User: The target is CopZ, a copper chaperone from Cytophagales, and the binder is an antibody Fv.

Target: MNTILTDILIFKTNILEADIPAIAVVLNAESRITRWSVDCGDIDCVLRIEAQQIATTDVIRLVRKAGFHCEELPD

Starting design: VH: QVQLVQSGAEVKKPGASVKVSCKAFGYTFTDDWVHWVRQAPGQGLEWVGWIFPDSGNTRYAQKFQGRVTMTRDTSISTAYMELSRLRSDDTAVYYCARVGEEYYGAMDSWGQGTMVTVSS VL: DIQMTQSPSSVSASVGDRVTIACQASQYVSDFLNWYQQRPGKAPQLLIYKASTLYSGVPSRFSGSGSGTDFTLTINSLQPEDFATYYCQQGRSQLWTFGGGTKLEIK

Where do they meet?

Advisor: The site spans a helix bearing Arg64 and Lys65, the loop from Gly67 to His69, and a neighbouring patch around Lys12, Asn14 and Glu71. Binder residues are marked HC or LC, for heavy or light chain, and unmarked ones are the target's. Numbering runs sequentially along each chain. Every structure and effect on binding here comes from computation, not experiment.

User: Do leucine in place of HC Phe52, asparagine in place of HC Ser55 and leucine in place of HC Asn57 weaken binding?

Advisor: No, predicted binding is in fact stronger, and this mutant becomes the running best, the base for further swaps. HC Leu52 still rests against Lys65, though no longer against Arg64. HC Asn55 takes over the hydrogen bond to the Lys65 backbone from HC Asn57, while HC Leu57 meets Ala66. This arrangement may suit the helix end better, but no single swap can be credited.

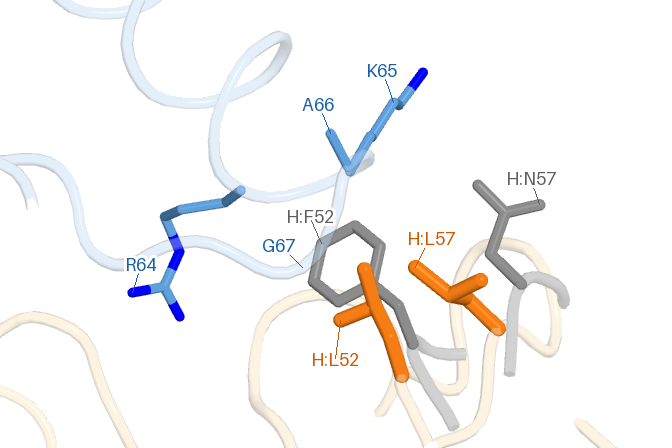
Leucines at HC 52 and 57 near Arg64, Lys65 and Ala66, with old side chains gray, new ones orange and target residues blue. Throughout, dashed lines are the polar contacts of just the one model drawn; the discussion ignores those that don't recur across predictions.

User: Summarise the effect of asparagine in place of HC Asp31, arginine in place of HC Tyr104 and serine in place of LC Phe32.

Advisor: Reduced predicted binding. HC Asp31's salt bridge to Arg61 disappears. HC Arg104 pairs with Glu71 but gives up the tyrosine's contacts with Lys12 and His69, and LC Ser32 leaves the phenylalanine's patch uncovered. The new charge pair apparently cannot repay these losses.

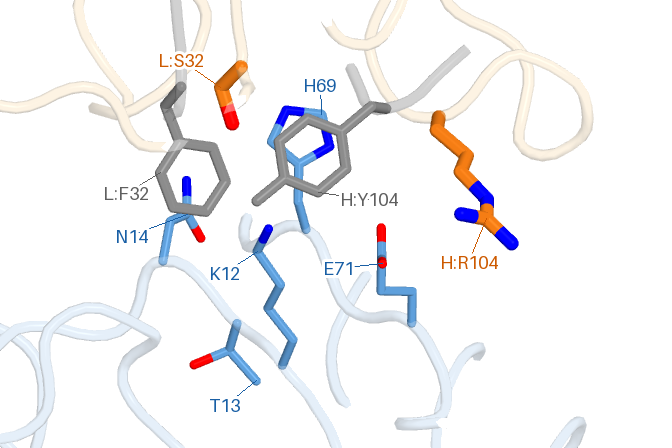
Arginine at HC 104 and serine at LC 32, with Lys12, His69 and Glu71.

User: Is a mutant with glutamine in place of HC Asn55, valine in place of HC Leu57 and isoleucine in place of LC Phe32 stronger or weaker than the running best?

Advisor: Weaker, by prediction. The old residues touch Lys65, Ala66 and the patch around Lys12. The mutant cannot be placed reliably on the target, so contacts cannot explain the drop.

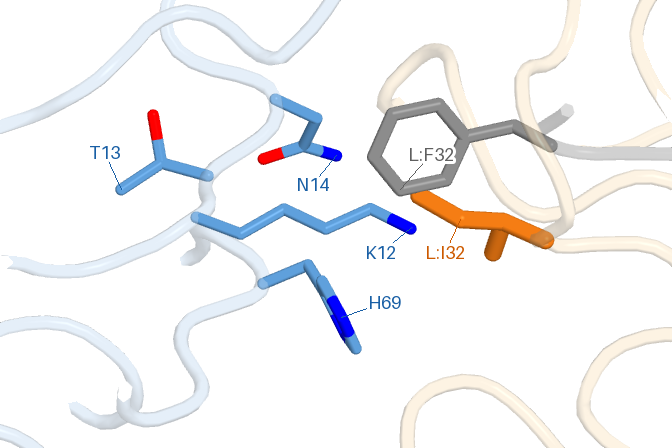
Isoleucine at LC 32, with Lys12, Thr13, Asn14 and His69.

User: Does proline in place of LC Trp96 make a weaker binder?

Advisor: Not weaker, just equivalent in the prediction, and the swap is not kept. Neither residue holds a lasting contact with the target, which may explain the tolerance, although LC Lys50 loses its salt bridge to Glu71.

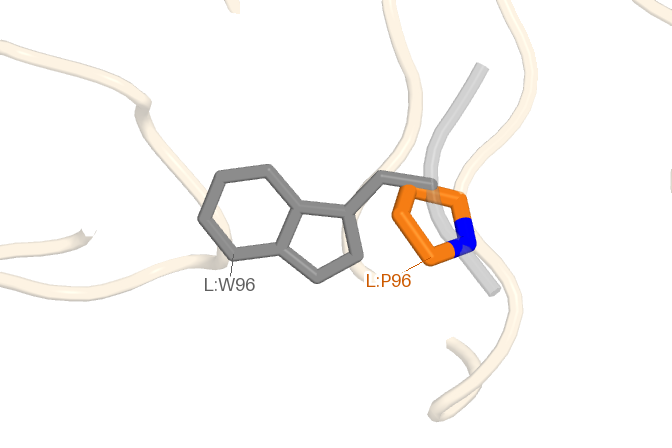
Proline at LC 96, with no target residue close enough to draw.

User: What follows from aspartate in place of LC Ser30 and isoleucine in place of LC Arg92?

Advisor: Computed binding falls. The old residues' hydrogen bonds to the Ile43 and Asn14 backbones go, though LC Ile92 lies against Asn14 and Leu16. LC Asp30 pairs with Lys12 but sits near Asp44, where repulsion may offset the gain. HC Asp31 and HC Asp32 also lose their bonds to Arg64.

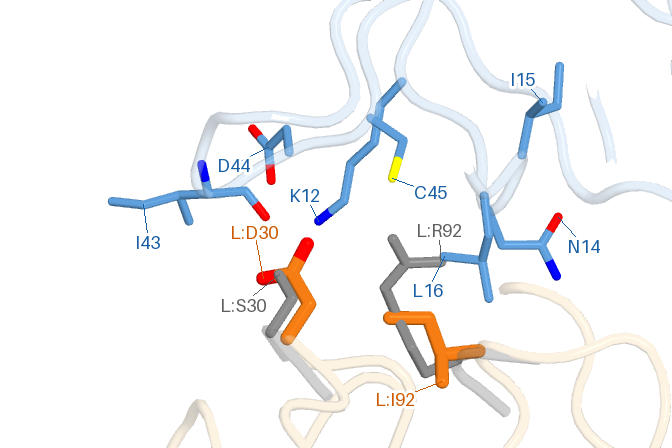
Aspartate at LC 30 and isoleucine at LC 92, with Lys12, Asn14, Leu16 and Asp44.

User: Stronger or weaker with tyrosine in place of LC Phe32?

Advisor: Neither: it is predicted to be about on par with the running best, which stays. The ring still covers Lys12, Thr13, Asn14 and His69, and adds hydrogen bonds to His69 and the Thr13 and Asn14 backbones. These may only repay the cost of taking the hydroxyl out of water.

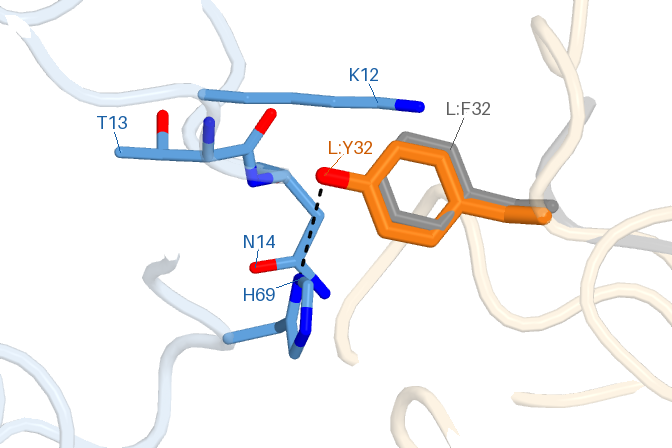
Tyrosine at LC 32, with Lys12, Thr13, Asn14 and His69.

User: Is binding weakened by glutamate in place of both HC Trp33 and HC Gly100, plus phenylalanine in place of LC Ser30?

Advisor: Yes, it is predicted to be far weaker. In the running best, HC Trp33 lies across Arg64, Gly67 and Phe68, HC Gly100 grazes Arg64, and LC Ser30 bonds to the Ile43 backbone. No trustworthy structure emerges for the mutant, leaving the cause open.

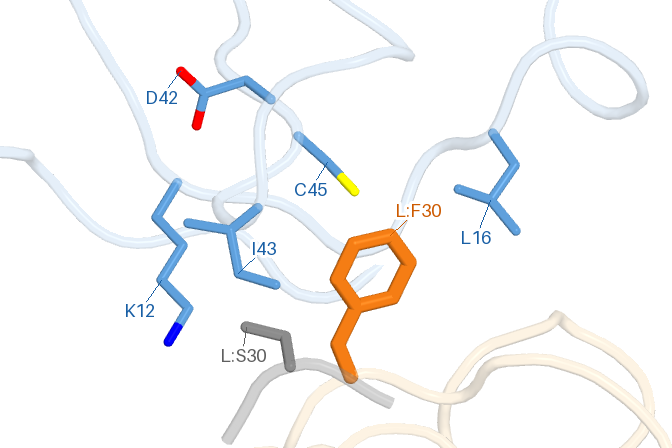
Phenylalanine at LC 30, with Lys12, Leu16 and Ile43.

User: Sum up glutamate in place of HC Trp33 with tyrosine in place of LC Phe32.

Advisor: Reduced binding is expected. HC Glu33 only brushes Arg64 and Gly67, while LC Tyr32 retains most of the ring contacts. Since that tyrosine alone is neutral, losing the tryptophan's broad face is the likelier cause. An acid near Arg64 does not automatically form a salt bridge.

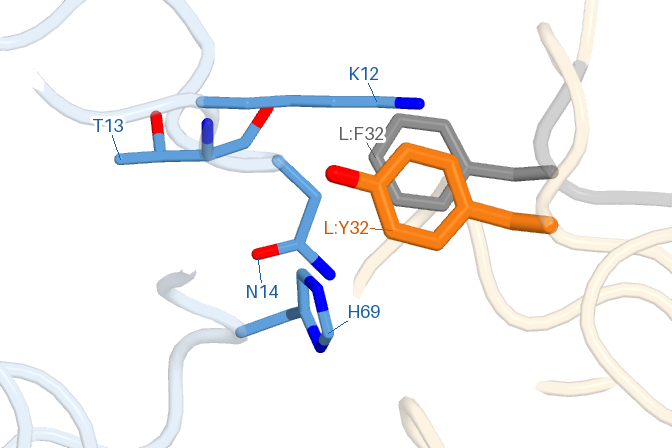
Tyrosine at LC 32 in this mutant, beside Lys12, Thr13, Asn14 and His69.

User: Are serine in place of HC Asp54 and isoleucine in place of HC Leu57 a stronger or weaker combination?

Advisor: Far weaker, as modelled. The swaps remove an acid paired with Lys65 and reshape the side chain against Ala66. Either could matter, but the mutant's position is too uncertain to tell.

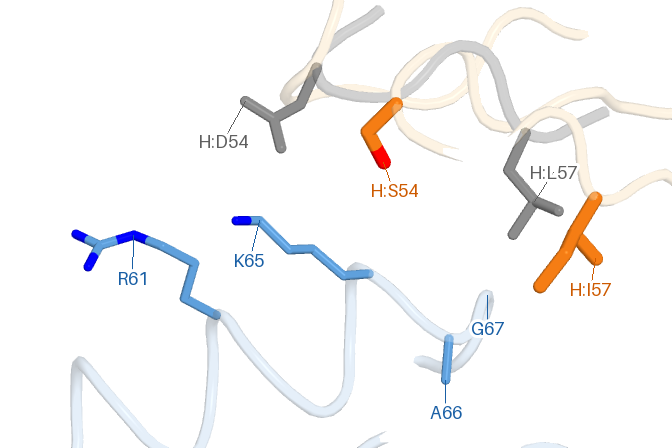
Serine at HC 54 and isoleucine at HC 57, with Arg61, Lys65 and Ala66.

User: Do tyrosine in place of HC Asp31 and methionine in place of HC Glu101 weaken it?

Advisor: No, predicted binding is equivalent, and neither is kept. HC Tyr31 gives up the salt bridge to Arg61 and the backbone hydrogen bond to Arg64, while HC Met101 settles against Ile60 and Arg64, which the glutamate only skims. Added packing may balance the lost polar contacts.

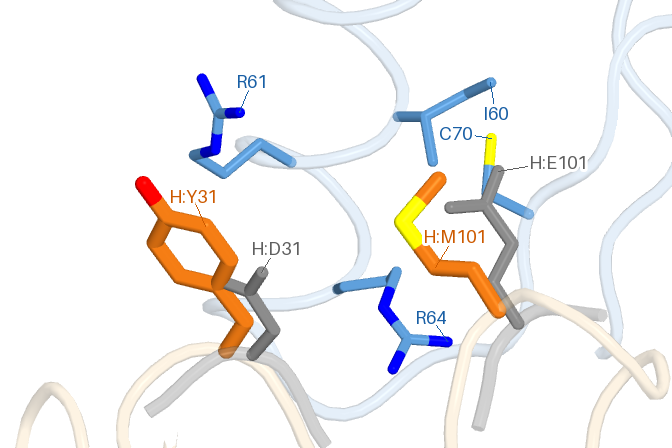
Tyrosine at HC 31 and methionine at HC 101, with Ile60, Arg61 and Arg64.

User: What is the consequence of phenylalanine in place of HC Trp33?

Advisor: Essentially unaltered predicted binding, so tryptophan stays. The smaller ring loses Phe68 but still covers Arg64 and Gly67, and the HC Gly100 backbone gains a bond to Arg64. An aromatic face seems sufficient here.

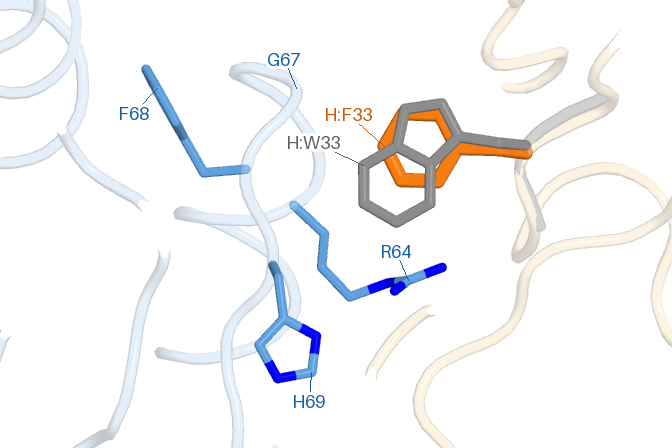
Phenylalanine at HC 33, with Arg64, Gly67 and Phe68.

User: Stronger or weaker with tyrosine in place of HC Trp33, glutamine in place of HC Trp50 and leucine in place of HC Gly105?

Advisor: Neither, by computation, so the running best stands. HC Tyr33 trades packing for hydrogen bonds to the Arg64 and Gly67 backbones, HC Gln50 lets go of Gly67, and HC Leu105 leans on His69, which glycine hardly reaches. Gains and losses plausibly cancel.

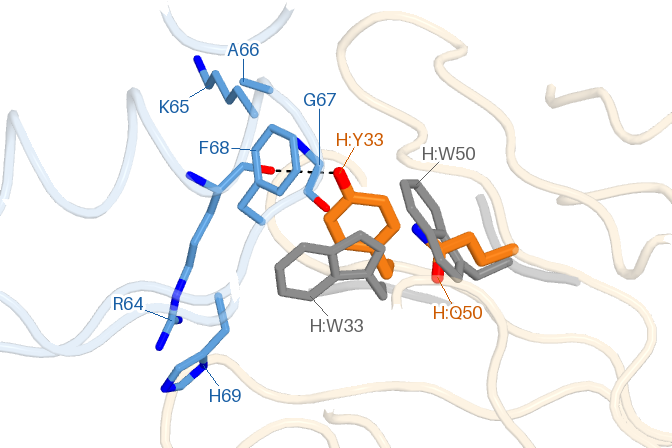
Tyrosine at HC 33 and glutamine at HC 50, with Arg64, Gly67 and Phe68.

User: Does threonine in place of LC Phe32 make a weaker binder?

Advisor: Yes, a weaker one is predicted. The ring's contacts with Lys12, Thr13, Asn14 and His69 vanish, and nearby hydrogen bonds to Asn14 rearrange. The likely problem is that threonine offers no stable contact in return.

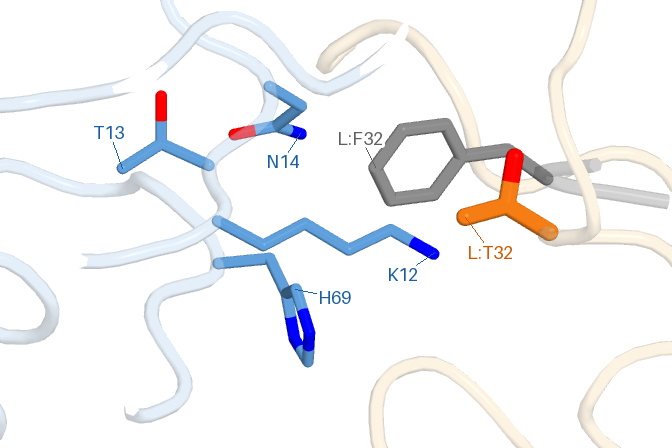
Threonine at LC 32, with Lys12, Thr13, Asn14 and His69.

User: Summarise phenylalanine in place of HC Leu52, leucine in place of HC Gly105 and proline in place of LC Trp96.

Advisor: Reduced binding in the model. HC Phe52 touches Lys65 as leucine does, HC Leu105 adds packing against Asn14 and His69, and LC Pro96 stays clear of the target. These contacts do not account for the decline.

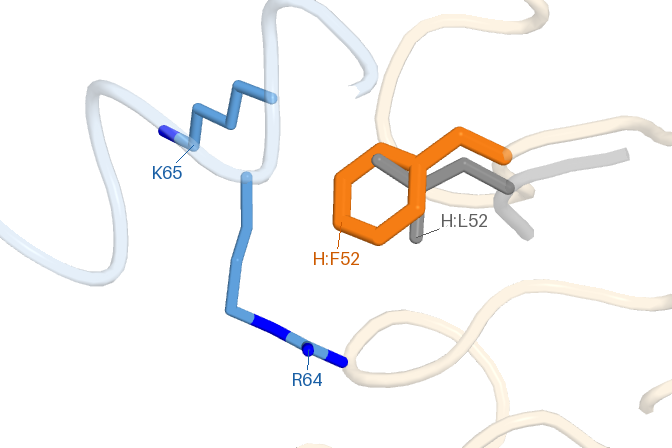
Phenylalanine at HC 52, with Arg64 and Lys65.

User: Is the mutant with aspartate in place of HC Gly105 and serine in place of LC Thr53 stronger or weaker?

Advisor: Stronger, by prediction, and both swaps join the running best. Where glycine only grazes His69, HC Asp105 hydrogen-bonds to it and forms a salt bridge with Arg64. The bridges from HC Asp32 to Arg64 and LC Lys50 to Glu71 are lost. Neither residue at LC 53 steadily engages the target, so the aspartate is the likelier contributor, though it is not tested alone.

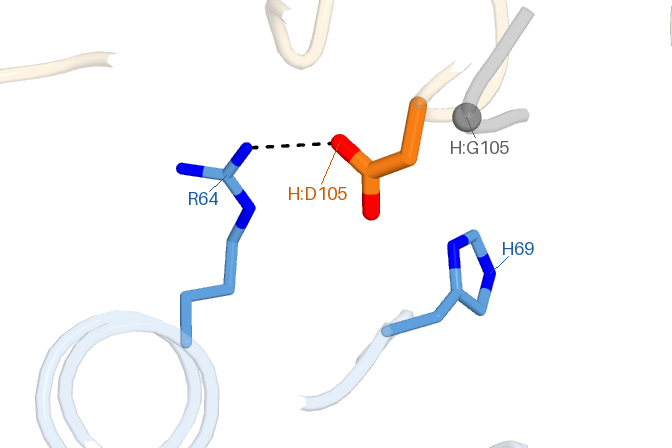
Aspartate at HC 105, with Arg64 and His69.

User: Does aspartate in place of LC Phe32 weaken binding?

Advisor: No, it is predicted to strengthen it, making this the running best. Ring packing gives way to a salt bridge with Lys12, which apparently outweighs having Glu71's like charge nearby. HC Tyr104 loses its hydrogen bonds to Lys12 and Glu71 and cedes its packing on His69 to HC Asp105. HC Asp32 and the HC Val99 backbone gain bonds to Arg64, so the benefit may be spread across the interface.

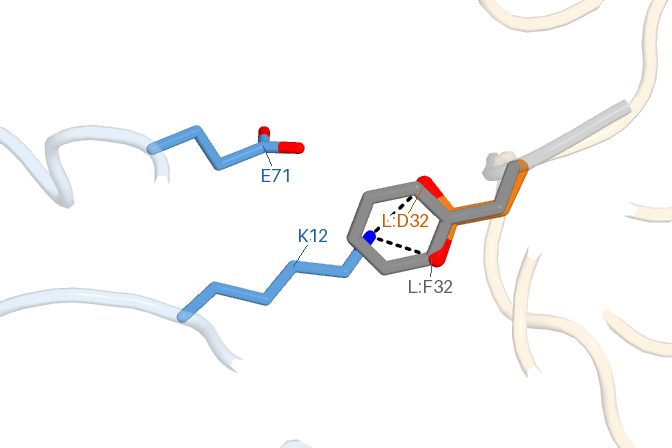
Aspartate at LC 32, with Lys12 and Glu71, the old binder overlaid on the new pose.

User: What is the effect of tyrosine in place of HC Arg59?

Advisor: Lower computed binding. The arginine only skims Gly67 and Phe68, and tyrosine makes no lasting contact. The cost may be indirect: LC Gln94 releases Asn14 and Asp19 and bonds to the Gly67 backbone instead.

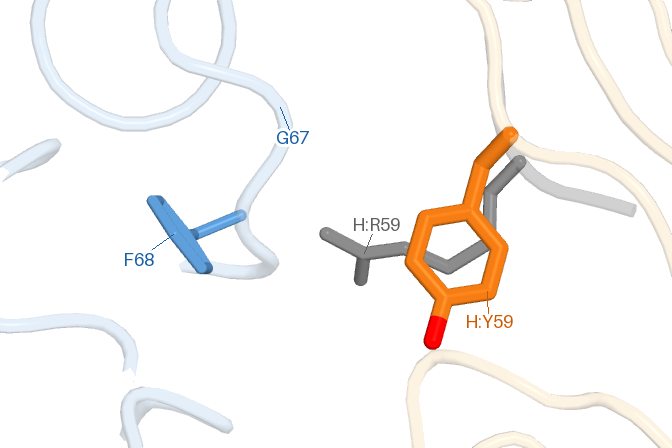
Tyrosine at HC 59, with Gly67 and Phe68.

User: Stronger or weaker with valine in place of LC Ser30 and glycine in place of LC Ser93?

Advisor: Far weaker, in the prediction. LC Val30 touches Ile43 but cannot supply the serine's hydrogen bond to Lys12. LC Gly93 gains a backbone bond to Asn14, which serine scarcely meets, while LC Gln94 loses its own. A missing hydroxyl and a floppier loop could contribute, but the contacts do not explain so large a fall.

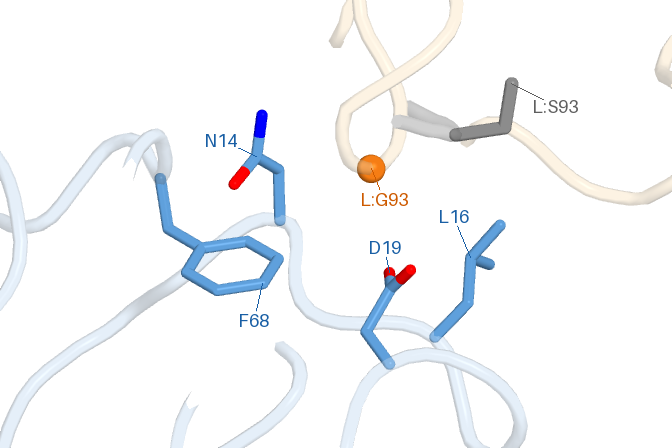
Glycine at LC 93, with Asn14, Leu16, Asp19 and Phe68, the old binder overlaid on the new pose.

User: Which design is best overall?

Advisor: The one carrying HC Leu52, HC Asn55, HC Leu57, HC Asp105, LC Asp32 and LC Ser53. It is predicted to bind far better than the start, with moderate confidence in the modelled interface.

Final design: VH: QVQLVQSGAEVKKPGASVKVSCKAFGYTFTDDWVHWVRQAPGQGLEWVGWILPDNGLTRYAQKFQGRVTMTRDTSISTAYMELSRLRSDDTAVYYCARVGEEYYDAMDSWGQGTMVTVSS VL: DIQMTQSPSSVSASVGDRVTIACQASQYVSDDLNWYQQRPGKAPQLLIYKASSLYSGVPSRFSGSGSGTDFTLTINSLQPEDFATYYCQQGRSQLWTFGGGTKLEIK

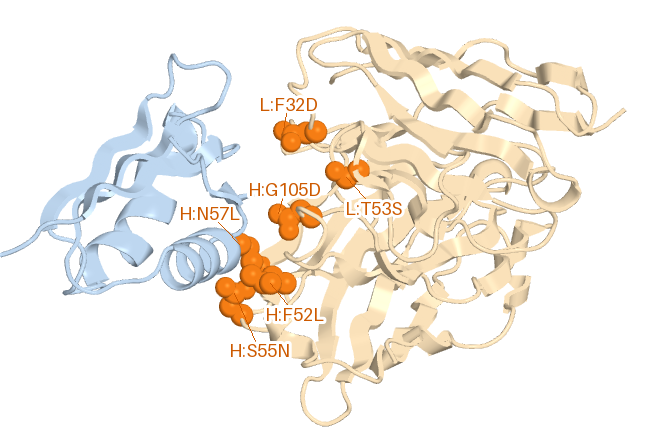
The whole final complex, target pale blue and binder pale orange, with side chains that differ from the start as orange spheres.

User: What does this target want from a binder?

Advisor: The predictions favor well-placed acids facing its basic residues: HC Asp32 and HC Asp105 at Arg64, and LC Asp31 and LC Asp32 at Lys12. They also favor an aromatic ring at HC 33 beside Arg64 and Gly67, and, as a set, leucines at HC 52 and 57 flanking an asparagine at HC 55 that bonds to the Lys65 backbone. LC Ser30, LC Arg92 and LC Gln94 supply hydrogen bonds around Lys12 and Asn14.

They disfavor glutamate at HC 33, tyrosine at HC 59, and removing the LC 32 ring without a replacement contact. Mutants that alter LC Ser30 or HC Asp54 also fare worse, though always alongside other swaps. Extra contacts alone do not ensure better predicted binding, so weigh each against what it displaces.